The target is a PPC domain-containing protein from Bacillota.

Target sequence: MANLYVKKMEGHSGRRLAFRLAYGCDLLEALQGIVEEADVLFGSINFLGAVQKARVGYYLQDEKRFITLDLDEPMEILSGLGNVSLKDGKPFVHAHVTFLDRTGTIRGGHLLPGTIVFAGEVFIEELELPAPPERVDDPVTGLSLWE

Starting antibody Fv, numbered sequentially along each chain: VH: DVQLQESGPSLVKPSQTLSLTCSVTGDGASRINLSWIRKFPGNRLEYMGYVLRRGYTDYNPSLKSRISITRDTSKNQYYLDLNSVTTEDTATYYCANGALEYWGQGTLVTVSA VL: DIVLTQSPATLSVTPGNSVSLSCRASQSVGNSLHWYQQKSHESPRLLIKAASTRMSGIPSRFSGSGSGTDFTLSINSVETEDFGMYFCQQETTEIFTFGGGTKLEIK

Modelled complex:
């Protein structure tokens, strides 16, 4: 059988946390601050709301680097999906977003600093296990992934 | 880094309860998940079970009816109780963090009449 | 339960030679396979995590490879300080399991 996964983890449901984000905050920095304050070591994140403007990344797989996209307009957050895991011993947020712009076009990408909240509602669900994963550089993909 | 140290009796009689304490110090001590492992004569290692930082426990099925792992978070102390011991429970007992990266020095417990 | 089978049980080697220790899992553990060294009267020491990641302070002569069910710990140019027990351990289940160990001894 071909391998279906590199890493399998099994654990317990931890806390379920919910937050209403502050108007005008940086979305990624706020999520990062929340997981640090709550000491969330491993978990899922979902959110929705609206932004005043956004900055997202797109990963060029062949060049193993991100390009940035500035989406300098108000947009709805149709979905925000992410996780928190340890990187260098600290909680680290990884999130992707989809937006709806004023013309009805779907946009989005890898969430970066520079995305400014108009309104945001966030759920975080912890996964508790004996050895929460650490993110490390993966030479095959060039990304920081669960070891 | 955290430091772990086992303590408790070195001799226990059959049918009694084996009780050990793991004391945890150092940076990160309040954040750790705690595991108990034992090494039998003949160099076989057995993972006994764990207690997570939020209190969840799980135990090796081979020990499930006899084992309890508890903690006192105010003292950073963790406890292993193994009931109804026999001579087959003679082993060196270790505590370690959840990832088994930091280990105590181990304590030999002999079960003998 | 996931059973880890280590082979050989004992490996006699002359210092300076290279060796490979095998660990086979009864079902896939992905890359969640770790290697430990335990010398006489010492606690186990984590050498390699996640099949191939060498821990800080572990000499470069130690390396790990494999994924899924078949894993290898390699020691290039064995030194006298390397003799002792070597164990593999899996962490795909809530209750971890260890292999039976390989004793590395001087020939």
């Amino acid at each position: 059988m071909a391998n279906l996964y590199v890493k399998k983890m099994e654990g317990h449901s931890g806390r379920r946390l919910a937050f209403r984000l502050a108007y005008g905050c940086d979305l990624l920095e706020a999520l990062q601050g929340i997981v640090e304050e709550a000491d969330v070591l491993f978990g899922s994140i979902n959110f929705l709301g609206a932004v005043q403007k956004a900055r997202v990344g797109y990963y060029l797989q062949d060049e193993k680097r991100f390009i940035t996209l500035d989406l300098d307009e108000p947009m709805e957050i149709l979905s925000g999906l992410g996780n928190v895991s340890l990187k260098d011993g600290k909680p680290f947020v990884h999130a992707h977003v989809t937006f709806l712009d004023r013309t009805g076009t779907i946009r989005g990408g890898h969430l970066l600093p520079g995305t400014i909240v108009f309104a945001g509602e966030v759920f975080i669900e912890e996964l508790e296990l004996p050895a929460p994963p650490e993110r490390v550089d993966d030479p095959v993909t060039g990304l920081s992934l669960w070891e | 880094d955290v430091q772990l140290q086992e303590s408790g009796p070195s001799l226990v009689k059959p049918s009694q309860t084996l009780s050990l304490t793991c004391s945890v110090t150092g940076d990160g001590a309040s954040r750790i998940n705690l595991s108990w492992i034992r090494k039998f004569p003949g160099n076989r290692l057995e993972y006994m079970g764990y207690v997570l930082r939020r209190g969840y426990t799980d135990y090796n099925p081979s020990l499930k009816s006899r084992i309890s792992i508890t903690r006192d978070t105010s003292k950073n102390q963790y406890y292993l109780d193994l009931n109804s011991v026999t001579t087959e429970d003679t082993a060196t007992y270790y505590c370690a963090n959840g990832a088994l990266e930091y280990w105590g020095q181990g304590t030999l417990v002999t079960v003998s009449a | 339960d996931i059973v880890l089978t280590q082979s050989p049980a004992t490996l006699s080697v002359t210092p300076g030679n290279s060796v490979s220790l095998s660990c086979r899992a009864s079902q896939s553990v992905g890359n969640s396979l770790h290697w430990y060294q335990q010398k006489s009267h010492e606690s186990p020491r984590l050498l390699i995590k996640a099949a191939s990641t060498r821990m800080s302070g572990i000499p470069s002569r130690f390396s790990g490879s494999g994924s899924g069910t078949d894993f290898t710990l390699s020691i290039n140019s064995v030194e006298t300080e390397d003799f002792g027990m070597y164990f593999c351990q899996q962490e795909t289940t809530e209750i971890f399991t260890f292999g039976g160990g390989t004793k590395l001894e001087i020939k």

All structures and outcomes described here are computed predictions, and none comes from a binding measurement.

The first candidate, heavy-chain G98F with light-chain E94K, scores far below the starting design. Heavy-chain Gly98 originally grazes target Pro130 and Ala131, while light-chain Glu94 lies against target Glu10 and His12. The altered antibody cannot be placed reliably, so its contacts offer no explanation.

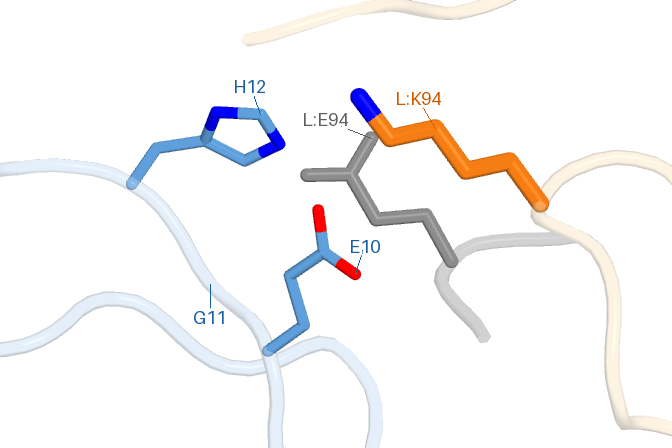
Light-chain E94K near target Glu10, Gly11 and His12, with the old side chain gray, the new one orange and target residues blue. Throughout, dashed lines are the polar contacts of just the one model drawn; the description keeps to bonds found in a majority of the models.

Combining heavy-chain R54K and Y56R with light-chain G30A scores about level with the start. Heavy-chain position 54 gives up salt bridges to target Glu126 and Glu128, but heavy-chain Arg56 forms its own to Glu128, and light-chain Ala30 rests on target Tyr5. These gains may offset the loss.

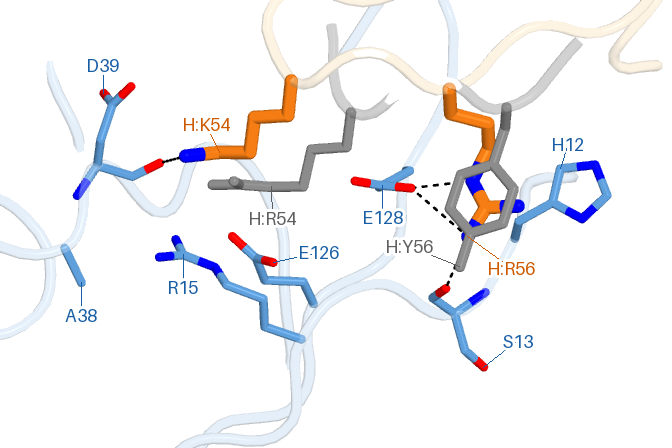
Heavy-chain R54K and Y56R near target His12, Asp39, Glu126 and Glu128.

Heavy-chain R54K alone is computed to be unfavorable. In this CDR-H2 position, lysine keeps the bridge to target Glu126 and reaches the backbone of target Asp39, but lets go of Glu128. Arginine's broad guanidinium group probably spans the two carboxylates better than a single amine can.

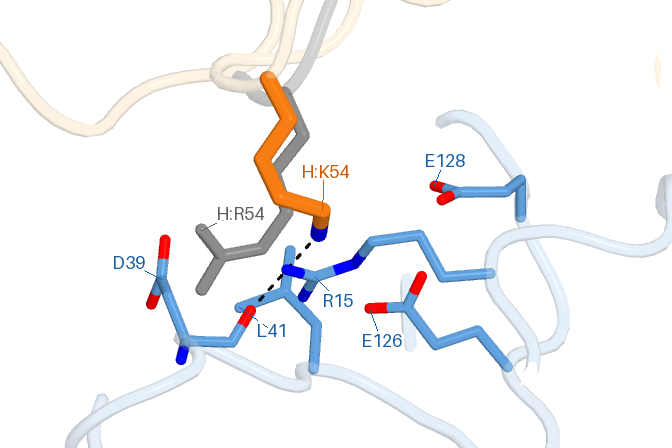
Heavy-chain R54K near target Asp39, Glu126 and Glu128, with the old binder overlaid on the new pose.

Heavy-chain R53Y with light-chain S28D and T92E scores below the start. Tyrosine cannot reproduce the salt bridge from heavy-chain Arg53 to target Asp39, and the light-chain substitutions add acids at positions that faced target Tyr5 and Lys8. No dependable complex emerges, leaving the cause uncertain.

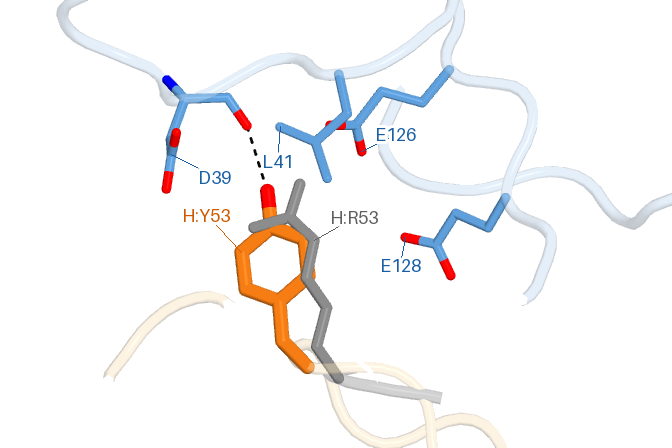
Heavy-chain R53Y near target Asp39 and Leu41.

Light-chain E94L, in CDR-L3, scores above the start and becomes the best design so far. The old glutamate sits close to the like-charged target Glu10, whereas leucine fits against Glu10 and Gly11. Removing the repulsion while keeping the surface covered is a likely reason.

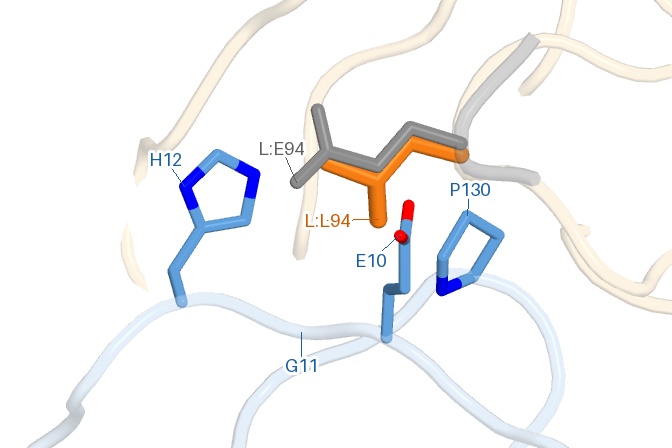
Light-chain E94L near target Glu10, Gly11 and His12.

Adding heavy-chain I32M and Y56I and light-chain E91D is computed to be favorable, and all three are carried forward. Heavy-chain Ile56 still covers target His12 and Glu128, though without tyrosine's hydrogen bond to the target Ser13 backbone. Light-chain Asp91 loses the salt bridge to target Lys7, and heavy-chain position 32 makes no lasting contact either way. Elsewhere, light-chain Thr92 gains a hydrogen bond to the target Lys8 backbone. This mixed picture does not single out a cause.

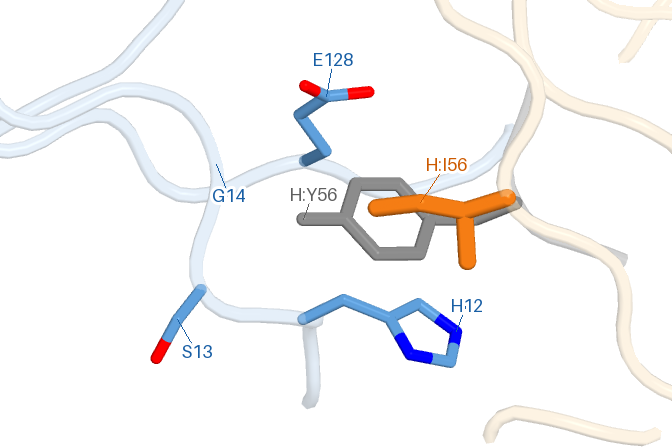
Heavy-chain Y56I near target His12, Ser13 and Glu128.

The pairing of heavy-chain R31S and light-chain S32L scores far below the best design so far. In CDR-H1, arginine pairs with target Asp39, leans on Leu41 and hydrogen-bonds to the Gly89 backbone, and serine does none of this. That loss seems to outweigh the closer fit of light-chain Leu32 against target Lys7.

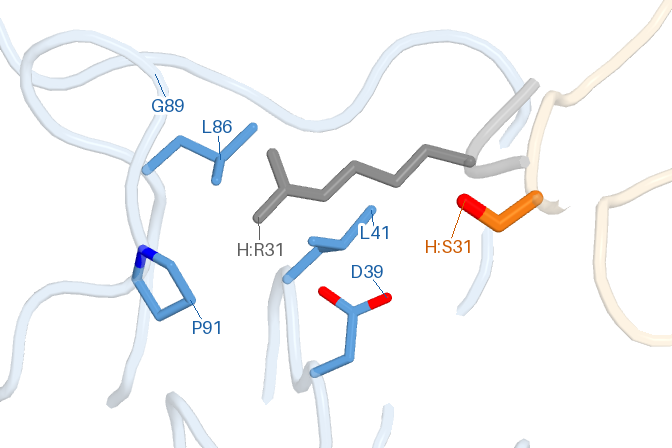
Heavy-chain R31S near target Asp39, Leu41 and Gly89.

A candidate with heavy-chain G28S and light-chain S28L scores above the best design so far, and both substitutions are kept. Heavy-chain position 28 has no stable target contact before or after, and light-chain Leu28 only brushes target Asn3 and Tyr5, much as serine brushed Tyr5. The contacts do not explain the gain.

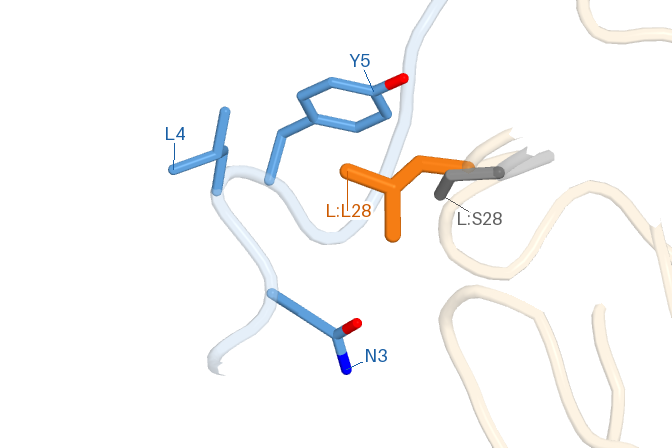
Light-chain S28L near target Asn3 and Tyr5.

Heavy-chain I56L and A99V with light-chain L28V are computed to be unfavorable. Heavy-chain Leu56 retains target His12 and Glu128 as neighbors, while heavy-chain Val99 and light-chain Val28 settle more firmly on target Ala131 and Tyr5, respectively. The added packing brings no net benefit, for reasons the contacts leave unclear.

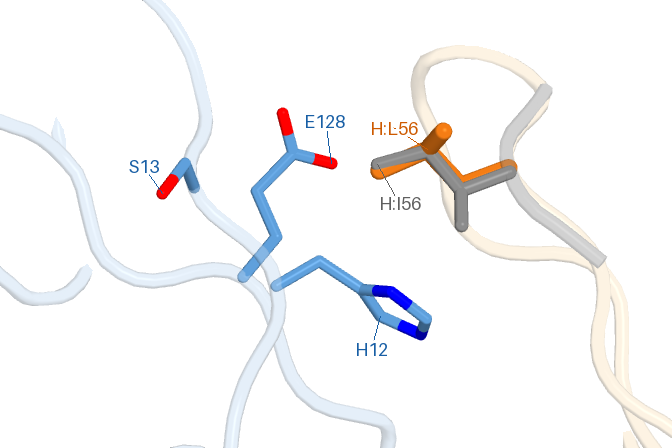
Heavy-chain I56L near target His12 and Glu128.

Applied to the best design so far, heavy-chain R54K scores below it. Arginine here bridges both target Glu126 and Glu128, while lysine touches Glu128 but pairs only with Glu126. Heavy-chain Arg31 also loses its hold on target Leu41 and Gly89. The result again suggests value in engaging both acids.

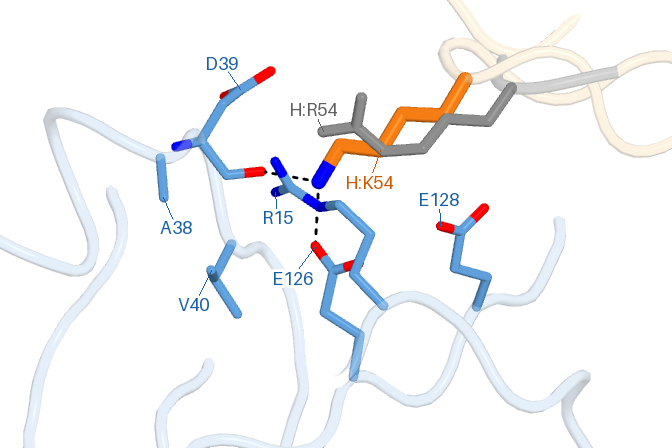
Heavy-chain R54K near target Arg15, Asp39, Glu126 and Glu128.

Together, heavy-chain L52I, R54V and D58R are computed to be strongly unfavorable. Heavy-chain Ile52 exchanges target Leu129 for His12, and heavy-chain position 58 remains peripheral. Valine at heavy-chain position 54 touches target Glu128 but can form neither of arginine's salt bridges, a plausible contributor to the drop.

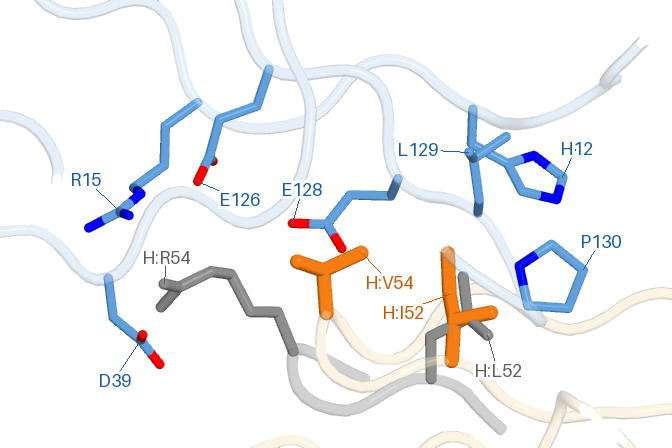
Heavy-chain L52I and R54V near target Glu126, Glu128, Leu129 and Pro130.

Heavy-chain N33H with L52I scores far below the best design so far. Heavy-chain Asn33 hydrogen-bonds to the backbone of target Leu129 and Pro130; the bulkier histidine reaches target Pro132 but keeps only the Leu129 bond. Heavy-chain Ile52 touches the same residues as leucine. Either the missing bond or the altered branching could be responsible.

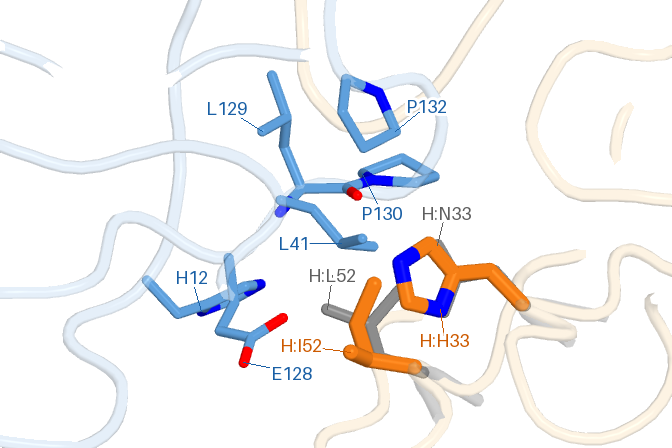
Heavy-chain N33H and L52I near target Leu129, Pro130 and Pro132.

The light-chain framework substitution K49R is computed to be roughly neutral and is not retained. Both side chains form a salt bridge with target Glu147, and arginine adds some packing. Positive charge appears to matter more here than the group carrying it.

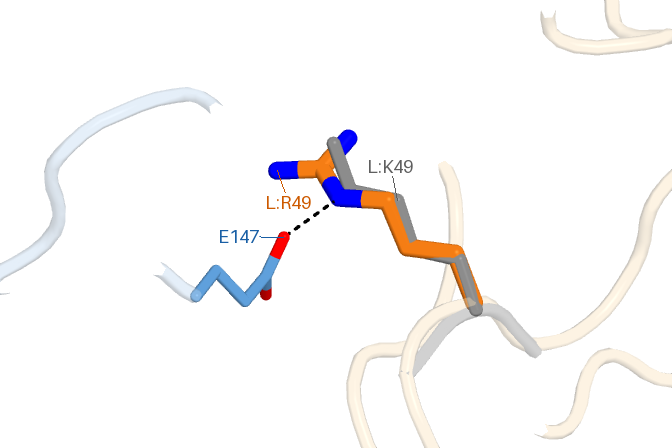
Light-chain K49R near target Glu147.

With heavy-chain Y50K and light-chain F96M, the candidate scores far below the best design so far. Both original rings lie against target Pro130, and the tyrosine also hydrogen-bonds to target His12. Lysine keeps only the proline contact, and methionine makes no stable one. Aromatic faces generally suit proline, so removing both probably weakens its seat.

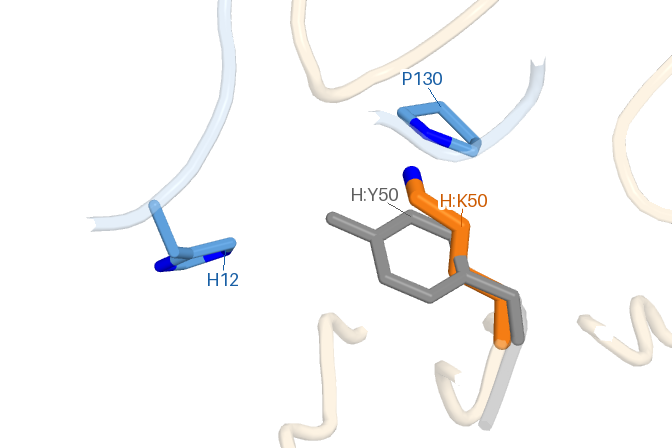
Heavy-chain Y50K near target His12 and Pro130.

Heavy-chain L52I with R54N is computed to be unfavorable. Isoleucine preserves contact with target Glu128 through Pro130, but the short, neutral asparagine forfeits the bridges to target Glu126 and Glu128. A new bridge from heavy-chain Arg53 to Glu128 apparently fails to compensate.

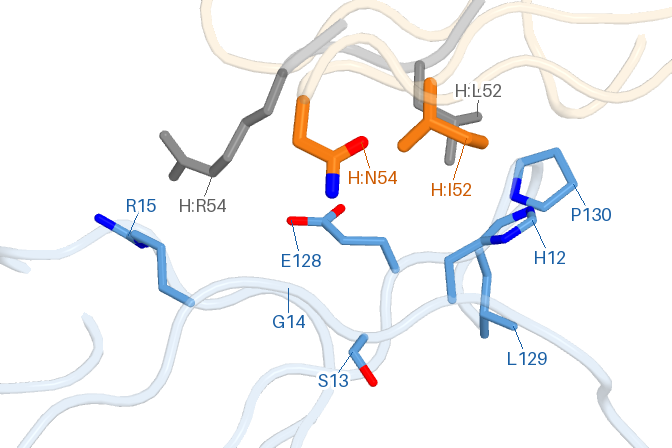
Heavy-chain L52I and R54N near target Glu128, Leu129 and Pro130.

Light-chain N31Y, in CDR-L1, scores below the best design so far. The backbone hydrogen bond to target Val6 survives, but asparagine's bond to target Lys7 disappears, as do those from light-chain Ser32 to Lys7 and light-chain Thr92 to the target Lys8 backbone. The large ring may disrupt this polar network.

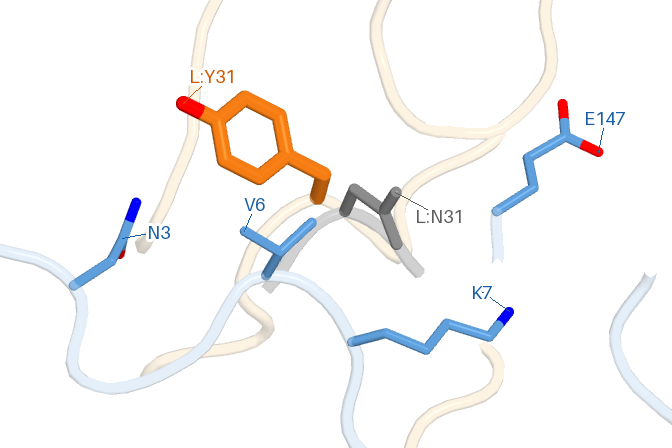
Light-chain N31Y near target Val6 and Lys7.

Heavy-chain L52I combined with light-chain A50R is computed to be strongly unfavorable. Light-chain Arg50 adds a salt bridge to target Glu147, which alanine merely touched, yet light-chain Asn31 and Ser32 both lose their bonds to target Lys7. Heavy-chain Ile52 keeps leucine's neighbors. The disturbed network is one possible cause, though isoleucine may share the blame.

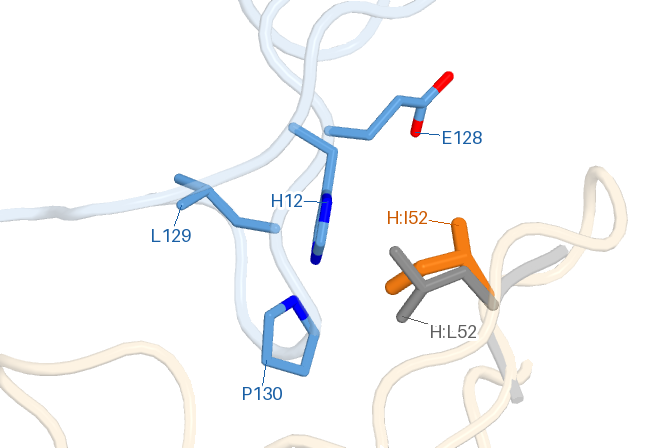
Heavy-chain L52I near target Glu128, Leu129 and Pro130.

The best design overall carries heavy-chain G28S, I32M and Y56I and light-chain S28L, E91D and E94L. It scores far above the start, and its interface is predicted with confidence.

Final sequence: VH: DVQLQESGPSLVKPSQTLSLTCSVTGDSASRMNLSWIRKFPGNRLEYMGYVLRRGITDYNPSLKSRISITRDTSKNQYYLDLNSVTTEDTATYYCANGALEYWGQGTLVTVSA VL: DIVLTQSPATLSVTPGNSVSLSCRASQLVGNSLHWYQQKSHESPRLLIKAASTRMSGIPSRFSGSGSGTDFTLSINSVETEDFGMYFCQQDTTLIFTFGGGTKLEIK

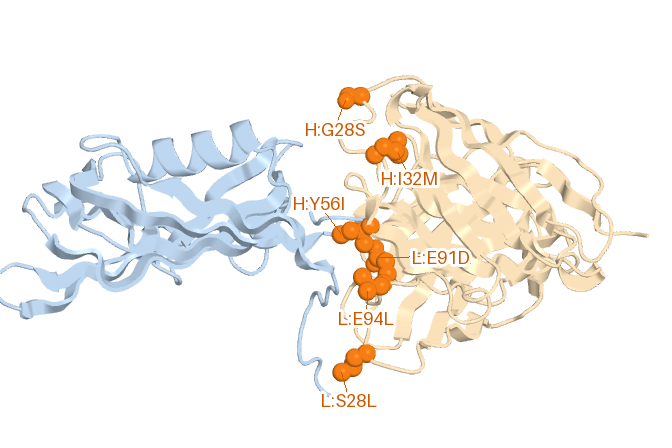
The final complex, with the target pale blue, the binder pale orange and side chains that differ from the start as orange spheres.

The predictions favor a binder that meets the target's acidic patch of Asp39, Glu126 and Glu128 with arginines at heavy-chain positions 31, 53 and 54; at 54, even lysine falls short on its own. Around target His12 and Pro130, they favor the backbone-binding amide of heavy-chain Asn33, the rings of heavy-chain Tyr50 and light-chain Phe96, and the aliphatic heavy-chain Leu52 and Ile56, although this evidence comes from combined substitutions. On the light chain, they favor uncharged leucine at 94 beside target Glu10, a small polar side chain at 31 for target Lys7, and either lysine or arginine at 49 for target Glu147.

They argue against placing an acid beside target Glu10, replacing the arginines with neutral residues, stripping the rings from around target Pro130, or adding bulk that disturbs the hydrogen bonds to target Lys7. Heavy-chain L52I also deserves caution: it is never tested alone, but every candidate containing it is computed to be unfavorable.